# Nanobody variants against a fungal TUDOR domain protein

The target is the hypervirulence associated protein TUDOR domain-containing protein from Mucoromycota.

Target sequence: MPVGKNDIKLGDRVEYHPIGGAPQLSTGVVEEILTETRAAGDTGVIVQASEEEPRIVIKNDNTGKASAYKLTNIEKKL

Starting nanobody, numbered sequentially along the chain: QVQLVESGGGLVQVGGSLRLSCVVSGSDFEYYDVGWYRQAPGKRREMVADITSFGRTEYAGSVKGRFTISRDNAKKTSYLQMNNVKPEDTGVYYCRLEGYENYWGQGTQVTVSS

Co-folded model of the target and the binder:
Amino acid sequence: MPVGKNDIKLGDRVEYHPIGGAPQLSTGVVEEILTETRAAGDTGVIVQASEEEPRIVIKNDNTGKASAYKLTNIEKKL
Amino acid sequence: QVQLVESGGGLVQVGGSLRLSCVVSGSDFEYYDVGWYRQAPGKRREMVADITSFGRTEYAGSVKGRFTISRDNAKKTSYLQMNNVKPEDTGVYYCRLEGYENYWGQGTQVTVSS
């Protein structure tokens, strides 16, 4: 079952693809869920988001860096 | 080492068109989602358009219907076609490979004049 926008909450641990088309997986913690366009992640860049296409800020467990990702990057909740 | 080089920026009149290119080396380009961002002086860098590794596109509301993002995996290149440009489109345009490393280009200046 694909991960839907209502499956993800702040503080959830997730397994995800940092590189969207690559098989490599990483893990992290959901820090923000953006449903409107605003600044996101450690870079603070403005990212496009909407209720239909949210952005999920994930803090990587290994690097400690937080970046915004699409739901399609998320493999599953842990 | 991954390098991204933007080109095609310059001076363009309001209502005109401009095509930006982003050539990528040192990576498996085809696996990455590609984003185009812009930054006006004193503002945060903001997303303009995004194209996934499998070709799905997304746009900021301010450019929807005017800009088109595309990619050519054989040439390891992404394009941003800018049509009907407005003064608020002025800024430095950056391409990005989206992943856990923030690979950014050096930027190309677009200036919209009346």

All structures and binding effects described here come from computation, not from experiment.

## The nanobody loops near target Gly20 and Gly21

The first variant carries Tyr31Arg + Gly99Phe and is compared with the starting nanobody, the initial reference. Tyr31 in CDR1 lies against target Gly21 and Ala22, with a backbone hydrogen bond to Gly21, while Gly99 in CDR3 grazes target Pro18, Ile19 and Tyr69. The variant is predicted to bind far worse and is set aside. It has no reliable placement on the target. A phenyl ring may not fit where glycine sat, although either mutation could be responsible.

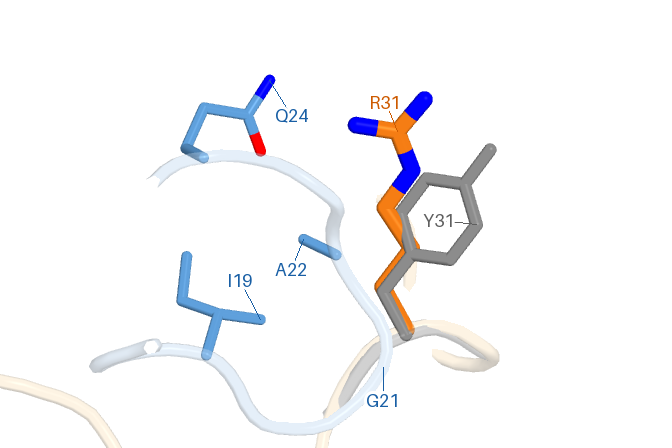
Tyr31Arg overlaid on the reference pose near target Ile19, Gly21 and Ala22, with the old side chain gray, the new one orange and target residues blue. Here and below, any dashes link polar atoms that lie close in one sampled model; some don't hold up in repeat predictions, and the text doesn't count them.

Ser53Arg changes a CDR2 residue that only brushes target Gly20 and Gly21. The result is a much poorer predicted binder, and the reference stands. No dependable complex emerges, possibly because the two glycines offer no side chain to pair with a long, flexible cation.

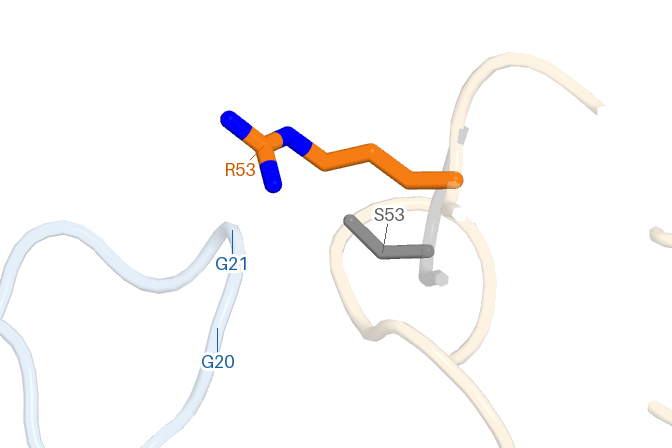
Ser53Arg beside target Gly20 and Gly21.

Arg56Lys alters the CDR2 residue that forms a salt bridge with target Glu53. Predicted binding is about the same, so arginine stays. Lysine makes the same bridge, suggesting that either positive group can serve here.

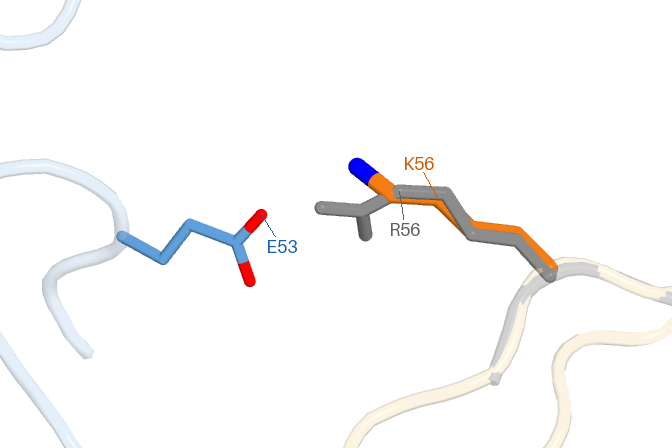
Arg56Lys beside target Glu53.

Ser53Trp replaces the serine that lightly touches target Gly20 and Gly21. This variant is predicted to bind better and becomes the reference. Tryptophan rests on both glycines and hydrogen bonds to the Gly20 backbone. Glycines leave the main chain exposed, which probably suits a flat ring with a hydrogen bond donor. Size alone is therefore unlikely to explain the arginine result.

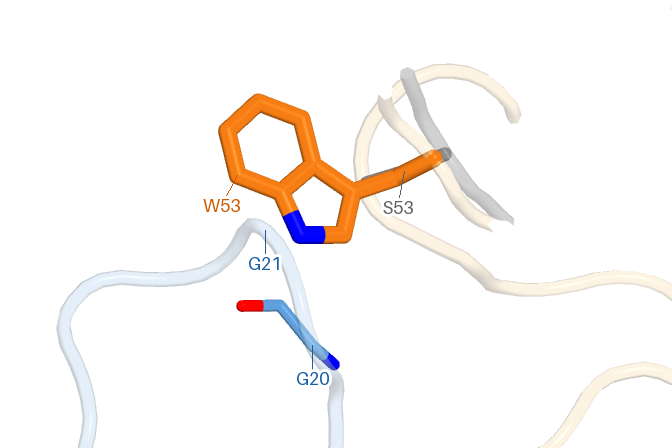
Ser53Trp beside target Gly20 and Gly21.

Next door, Thr52Asn changes a side chain that leans on target Lys70. It is predicted to bind worse and is not kept. Asparagine only skims target Lys70 and Thr72, although nanobody Glu58 gains packing with target Glu53. Threonine's methyl group may be the better match for the hydrocarbon stem of the lysine.

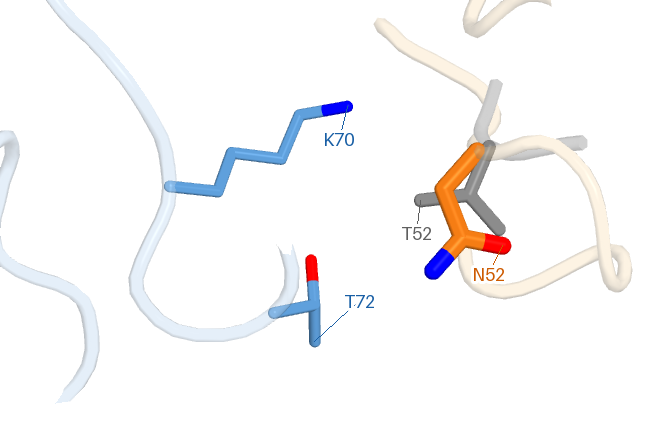
Thr52Asn with target Lys70 and Thr72.

## CDR3 and the target strand around Tyr69

Tyr31Gln + Glu98Val combines mutations in CDR1 and CDR3. Tyr31 contacts target Gly21 and Ala22. Glu98, salt-bridged to target Lys70 in the starting design, by now only grazes that lysine, Pro18 and Ile19. The pair gives a better predicted binder, and both mutations enter the reference.

Gln31 preserves the packing and the backbone hydrogen bond, while Val98 settles against target Tyr69. Nanobody Gly99 gains a backbone hydrogen bond to Tyr69, and the salt bridges rearrange: Asp50 adds target Arg55, Glu58 adds target Lys70, and Asp33 loses Lys70. Exchanging a poorly paired charge for a small hydrophobic group may help, but neither mutation is tested alone.

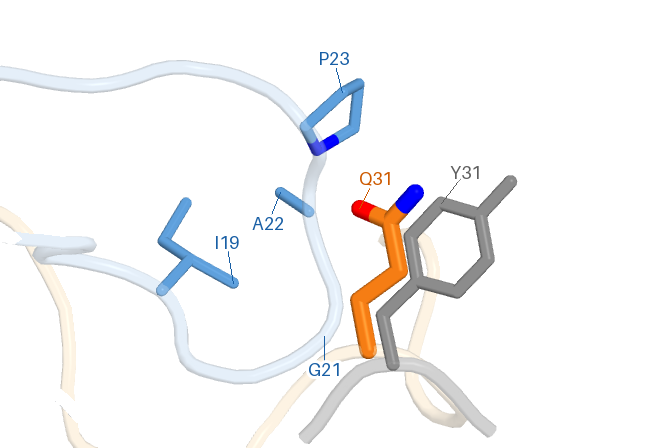
Tyr31Gln with target Ile19, Gly21, Ala22 and Pro23.

The next variant is Glu58Ile + Arg96Lys + Gly99Asn. Glu58 bridges target Arg55 and Lys70 while lying near the like charge of target Glu53. Arg96 has slight contact with target Ser67, and Gly99 makes its backbone bond to target Tyr69. Predicted binding is far worse, and none of the three is retained. The nanobody cannot be positioned with confidence. Removing the salt bridges of Glu58 is a plausible cause, though the CDR3 mutations may also contribute.

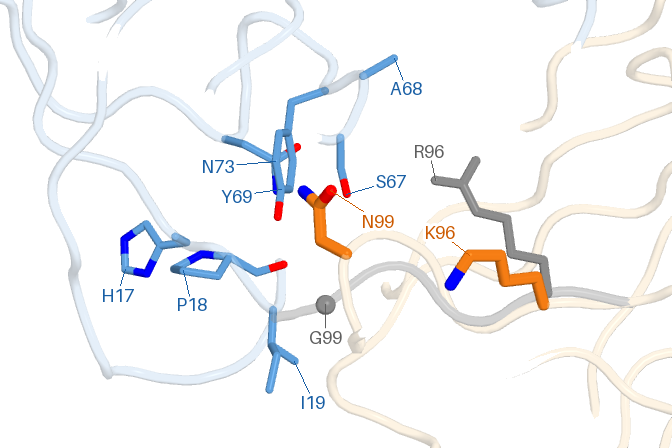
Gly99Asn and Arg96Lys overlaid on the reference pose near target Pro18, Ile19, Ser67 and Tyr69.

Asn102Lys replaces a CDR3 residue that hydrogen bonds to target Ser67. It is predicted to bind much worse, leaving the reference as it was. The lysine finds no lasting partner and the nanobody shifts, so that Arg45 loses its packing on target Val45 and Tyr100 its packing on target Ile19. The short amide may help hold CDR3 in a shape that fits this site.

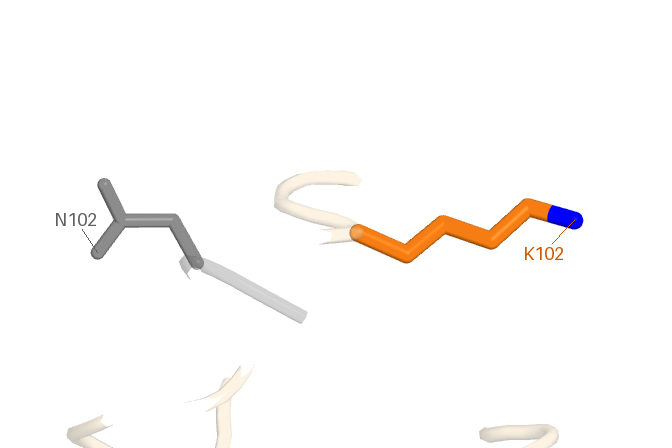
Asn102Lys with the old nanobody overlaid on the new pose and no target residue close enough to be drawn.

Gly99Ser + Tyr100Asp + Glu101Gln changes three consecutive CDR3 residues. Gly99 bonds through the backbone to target Tyr69, Tyr100 lies on target Pro18 and Ile19, and Glu101 forms a salt bridge with target Lys65. The variant is a better predicted binder and takes over as the reference.

Ser99 now makes backbone hydrogen bonds to target Ser67 and Tyr69. Asp100 fits against target Pro18, Asn60 and Thr63 and adds its own backbone bond to Tyr69, while Gln101 only brushes target Thr63 and Lys65. Closer hydrogen bonding along the strand seems to outweigh the lost salt bridge and aromatic contact, but the credit belongs to the set as a whole.

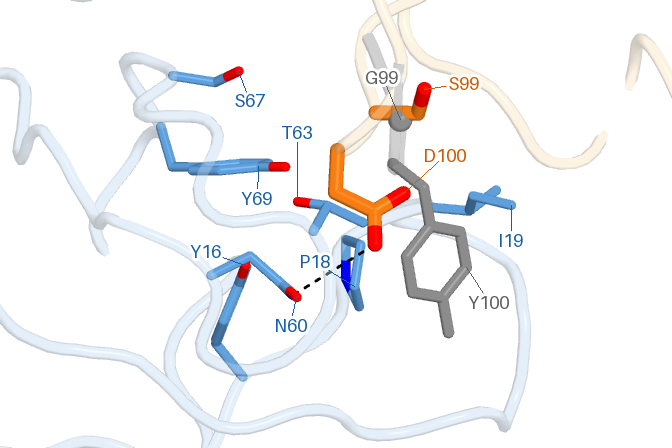
Tyr100Asp and Gly99Ser with target Pro18, Ile19, Asn60, Thr63, Ser67 and Tyr69.

## The surface around target Ile19 and Lys70

Glu30Ala + Tyr32His lies entirely in CDR1. Glu30 has no persistent contact with the target, and Tyr32 covers target Ile19. This pair is predicted to bind worse and is dropped. Ala30 also stays out of contact and His32 still reaches Ile19, but nanobody Ser99 loses its backbone bond to target Ser67. A smaller, more polar ring may cover isoleucine less well, although an indirect effect of Glu30Ala cannot be excluded.

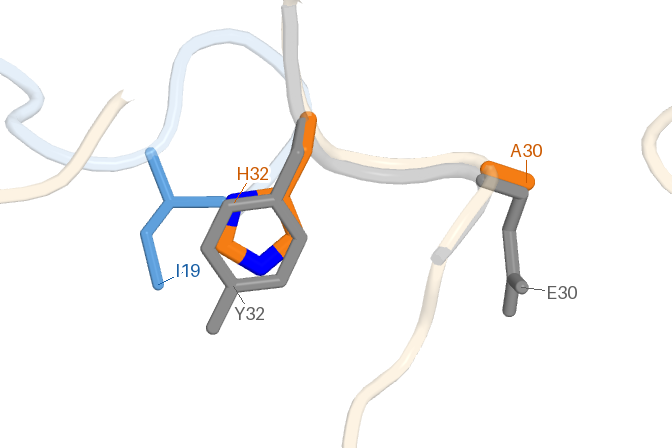
Tyr32His and Glu30Ala, shown with target Ile19.

Asp50Glu + Ser99Glu + Asn102Tyr enlarges three side chains. Asp50 bridges target Arg55 and Lys70, Ser99 bonds to target Ser67 and Tyr69, and Asn102 at this stage only grazes target Lys65. The outcome is a far poorer predicted binder, and the reference is unchanged.

Glu50 keeps only the Lys70 bridge. Glu99 gives up the strand for target Pro18, Ile19 and the Gly20 backbone, and Tyr102 skims target Asp42 and Lys65. Nanobody Asp33 regains its bridge to Lys70, but the framework suffers: Arg44 loses target Ala39, and Arg45 and Met47 lose their backbone bonds to target Ile46. The larger residues may together pull the nanobody out of alignment.

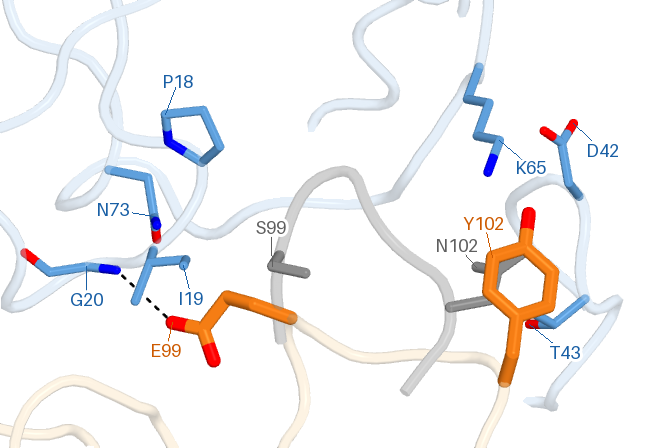
Ser99Glu and Asn102Tyr with target Pro18, Ile19, Gly20, Asp42 and Lys65.

In Tyr32His + Arg96Leu, the original residues respectively cover target Ile19 and lightly touch target Ser67. The variant is predicted to bind far worse and is not adopted. No credible pose is found. Since the earlier His32 variant still had one, suspicion falls on Arg96Leu, perhaps through the shape of CDR3, as the arginine's slight target contact explains little.

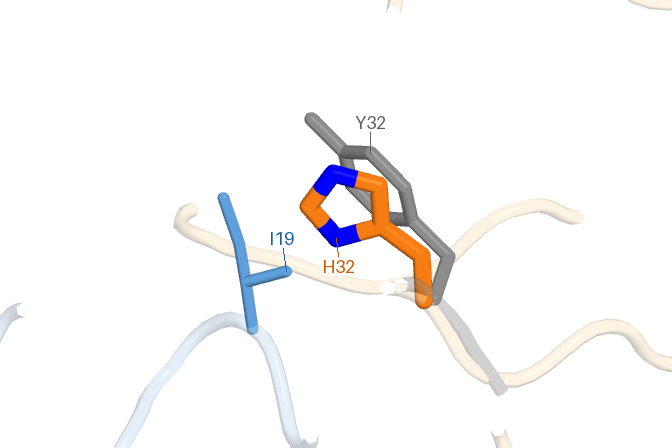
Tyr32His overlaid on the reference pose beside target Ile19.

Thr57Ala trims a CDR2 residue that has no stable contact with the target. It makes no appreciable difference to predicted binding, and threonine remains. Alanine is equally uninvolved, consistent with a side chain outside the interface.

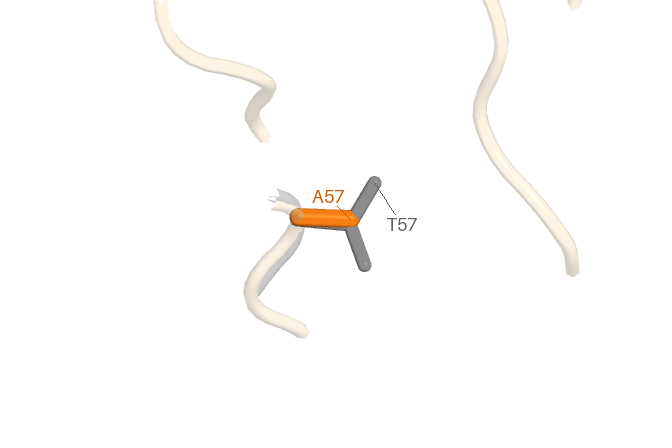
Thr57Ala, with no target residue near enough to be drawn.

Asp33Trp + Arg96His changes two residues with marginal contacts, Asp33 with target Lys70 and Asn73, and Arg96 with target Ser67. The variant is a much poorer predicted binder and is discarded. Its position on the target is uncertain. Tryptophan may crowd the region around Lys70. Alternatively the arginine may be needed, since its replacements all fare badly, though always alongside other mutations.

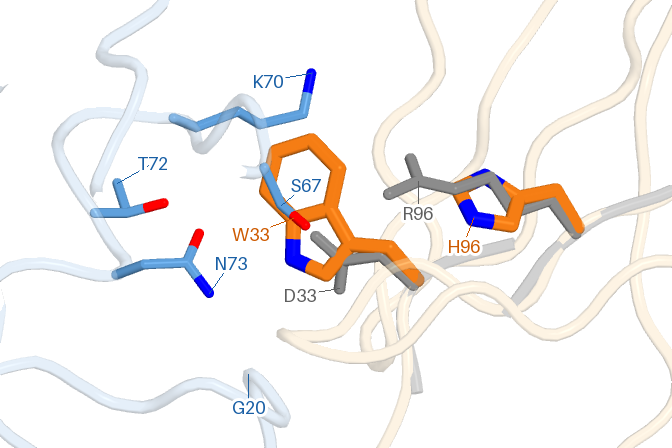
Asp33Trp and Arg96His overlaid on the reference pose near target Ser67, Lys70 and Asn73.

Tyr32Phe + Ser99Phe + Asp100Gln affects the Tyr32 contact with target Ile19 and the two CDR3 residues that bond to target Tyr69, of which Asp100 also meets target Pro18, Asn60 and Thr63. It is predicted to bind far worse, so the reference holds. No trustworthy complex is obtained. As in the first variant, phenylalanine at position 99 may be too bulky to lie along the strand, but its effect is not isolated.

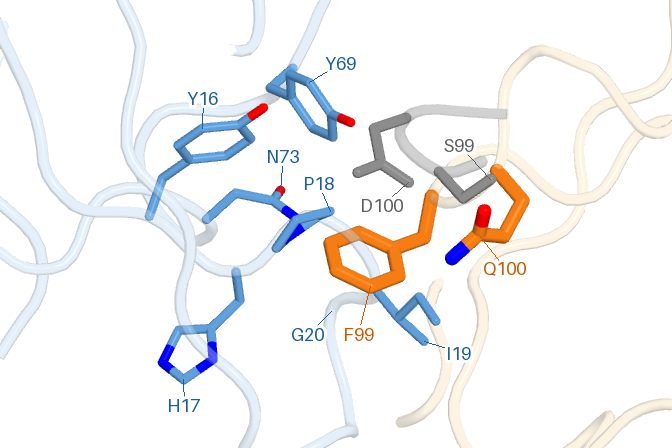
Asp100Gln and Ser99Phe overlaid on the reference pose near target Pro18, Ile19 and Tyr69.

## The interface rim and adjoining loop residues

Asn102Ile replaces the asparagine that grazes target Lys65. Predicted binding becomes far worse, and asparagine stays. The model cannot settle on a pose, which so faint a contact does not explain. With lysine also poorly tolerated, a role for Asn102 in shaping CDR3 is more likely than a simple charge effect.

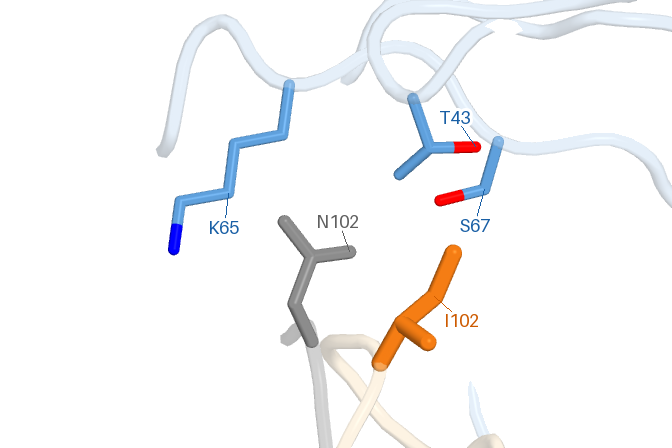
Asn102Ile overlaid on the reference pose near target Thr43, Lys65 and Ser67.

Asp28Ser removes a charge from a CDR1 position that makes no sustained target contact. The variant is predicted to bind about as well as the reference and is not carried forward. Serine likewise has no partner, so this charge appears to matter little.

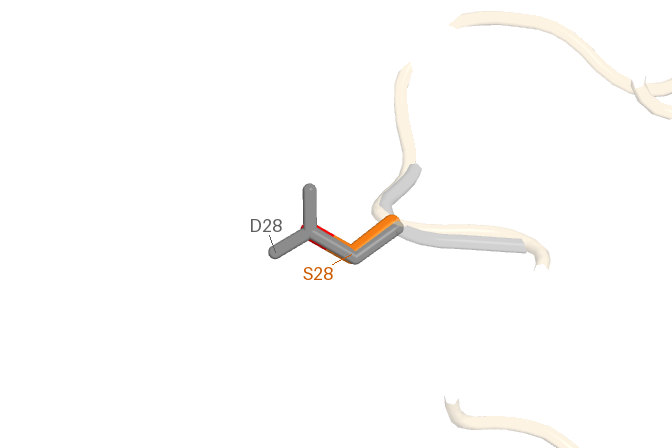
Asp28Ser, with no target residue close enough to be drawn.

Tyr59Leu + Ser99Gly + Asp100His spans CDR2 and CDR3. Tyr59 brushes target Gln48, Ser99 bonds to target Ser67 and Tyr69, and Asp100 bonds to Tyr69 while resting on target Pro18, Asn60 and Thr63. This is a far poorer predicted binder, and it is set aside. Leu59 still brushes Gln48, Gly99 keeps only the Tyr69 bond, and His100 keeps only Pro18. The thinner CDR3 network is the likely cause. Because earlier references tolerate Gly99, the problem may lie with His100 or with the combination.

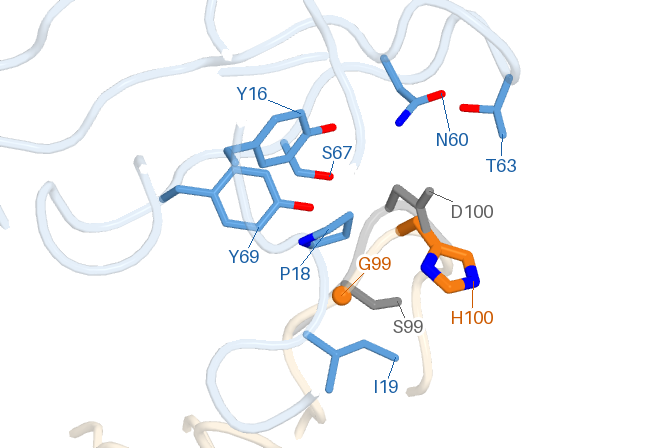
Asp100His and Ser99Gly with target Pro18, Asn60, Thr63, Ser67 and Tyr69.

Asp33Glu lengthens the CDR1 acid that lies just within reach of target Lys70 and Asn73. Predicted binding is essentially unchanged, and aspartate is retained. Glu33 packs against Lys70 and forms a salt bridge with it, and nanobody Tyr59 gains a backbone hydrogen bond to target Gln48. However, Thr52 loses its packing on Lys70, and Trp53 its bond to target Gly20. The gains and losses appear to cancel.

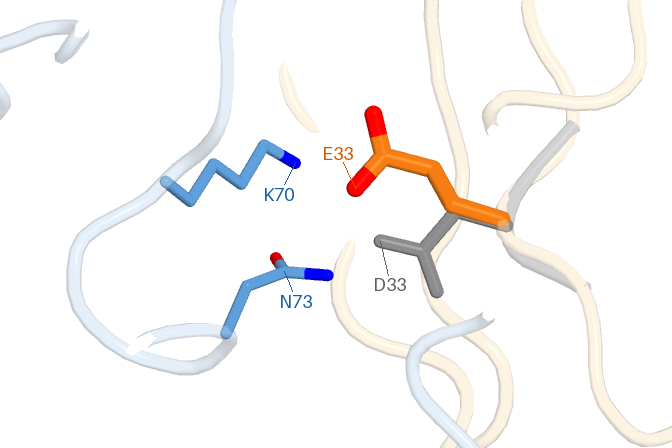
Asp33Glu with target Lys70 and Asn73.

## The interface as a whole

The best design carries Tyr31Gln + Ser53Trp + Glu98Val + Gly99Ser + Tyr100Asp + Glu101Gln. It is predicted to bind far better than the starting nanobody, with moderate confidence in the modelled interface.

Final sequence: QVQLVESGGGLVQVGGSLRLSCVVSGSDFEQYDVGWYRQAPGKRREMVADITWFGRTEYAGSVKGRFTISRDNAKKTSYLQMNNVKPEDTGVYYCRLVSDQNYWGQGTQVTVSS

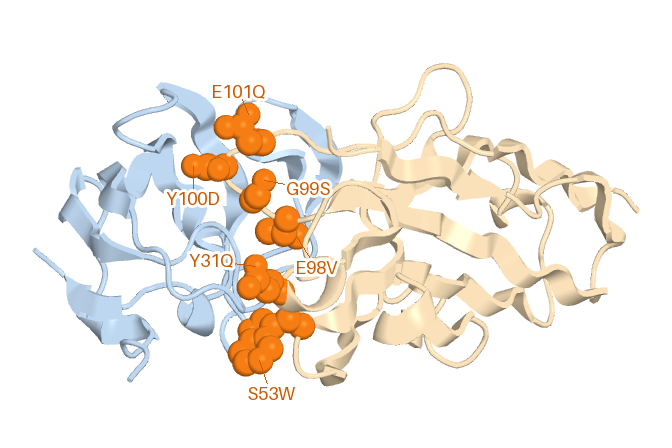
The final complex, with the target pale blue, the nanobody pale orange and the side chains that differ from the start as orange spheres.

The predictions favor a binder that engages this target's exposed backbone. At the target loop from Ile19 to Ala22, that means tryptophan at position 53 over the glycines, tyrosine at 32 on Ile19, and a backbone bond from position 31, which glutamine or tyrosine can supply. Along target Ser67 and Tyr69, the preferred CDR3 has a compact hydrophobic Val98 followed by the small polar Ser99 and Asp100, although these are selected only in combinations.

Target Arg55 and Lys70 are met by the acidic Asp50 and Glu58, with Thr52 against the lysine, and target Glu53 accepts either arginine or lysine at position 56. Framework residues Tyr37 and Arg44 to Met47 hold the target around Val45 and Ile46. They are never mutated, so their side-chain preferences are unknown, but their contacts are worth preserving.

The predictions disfavor arginine at 53, asparagine at 52, and lysine or isoleucine in place of Asn102. Less certainly, they argue against large residues at 99 and against replacing Arg96. Substitutions at the noncontacting positions 28 and 57 bring no predicted gain, and neither does a further salt bridge to target Lys70 that comes at the cost of neighboring contacts.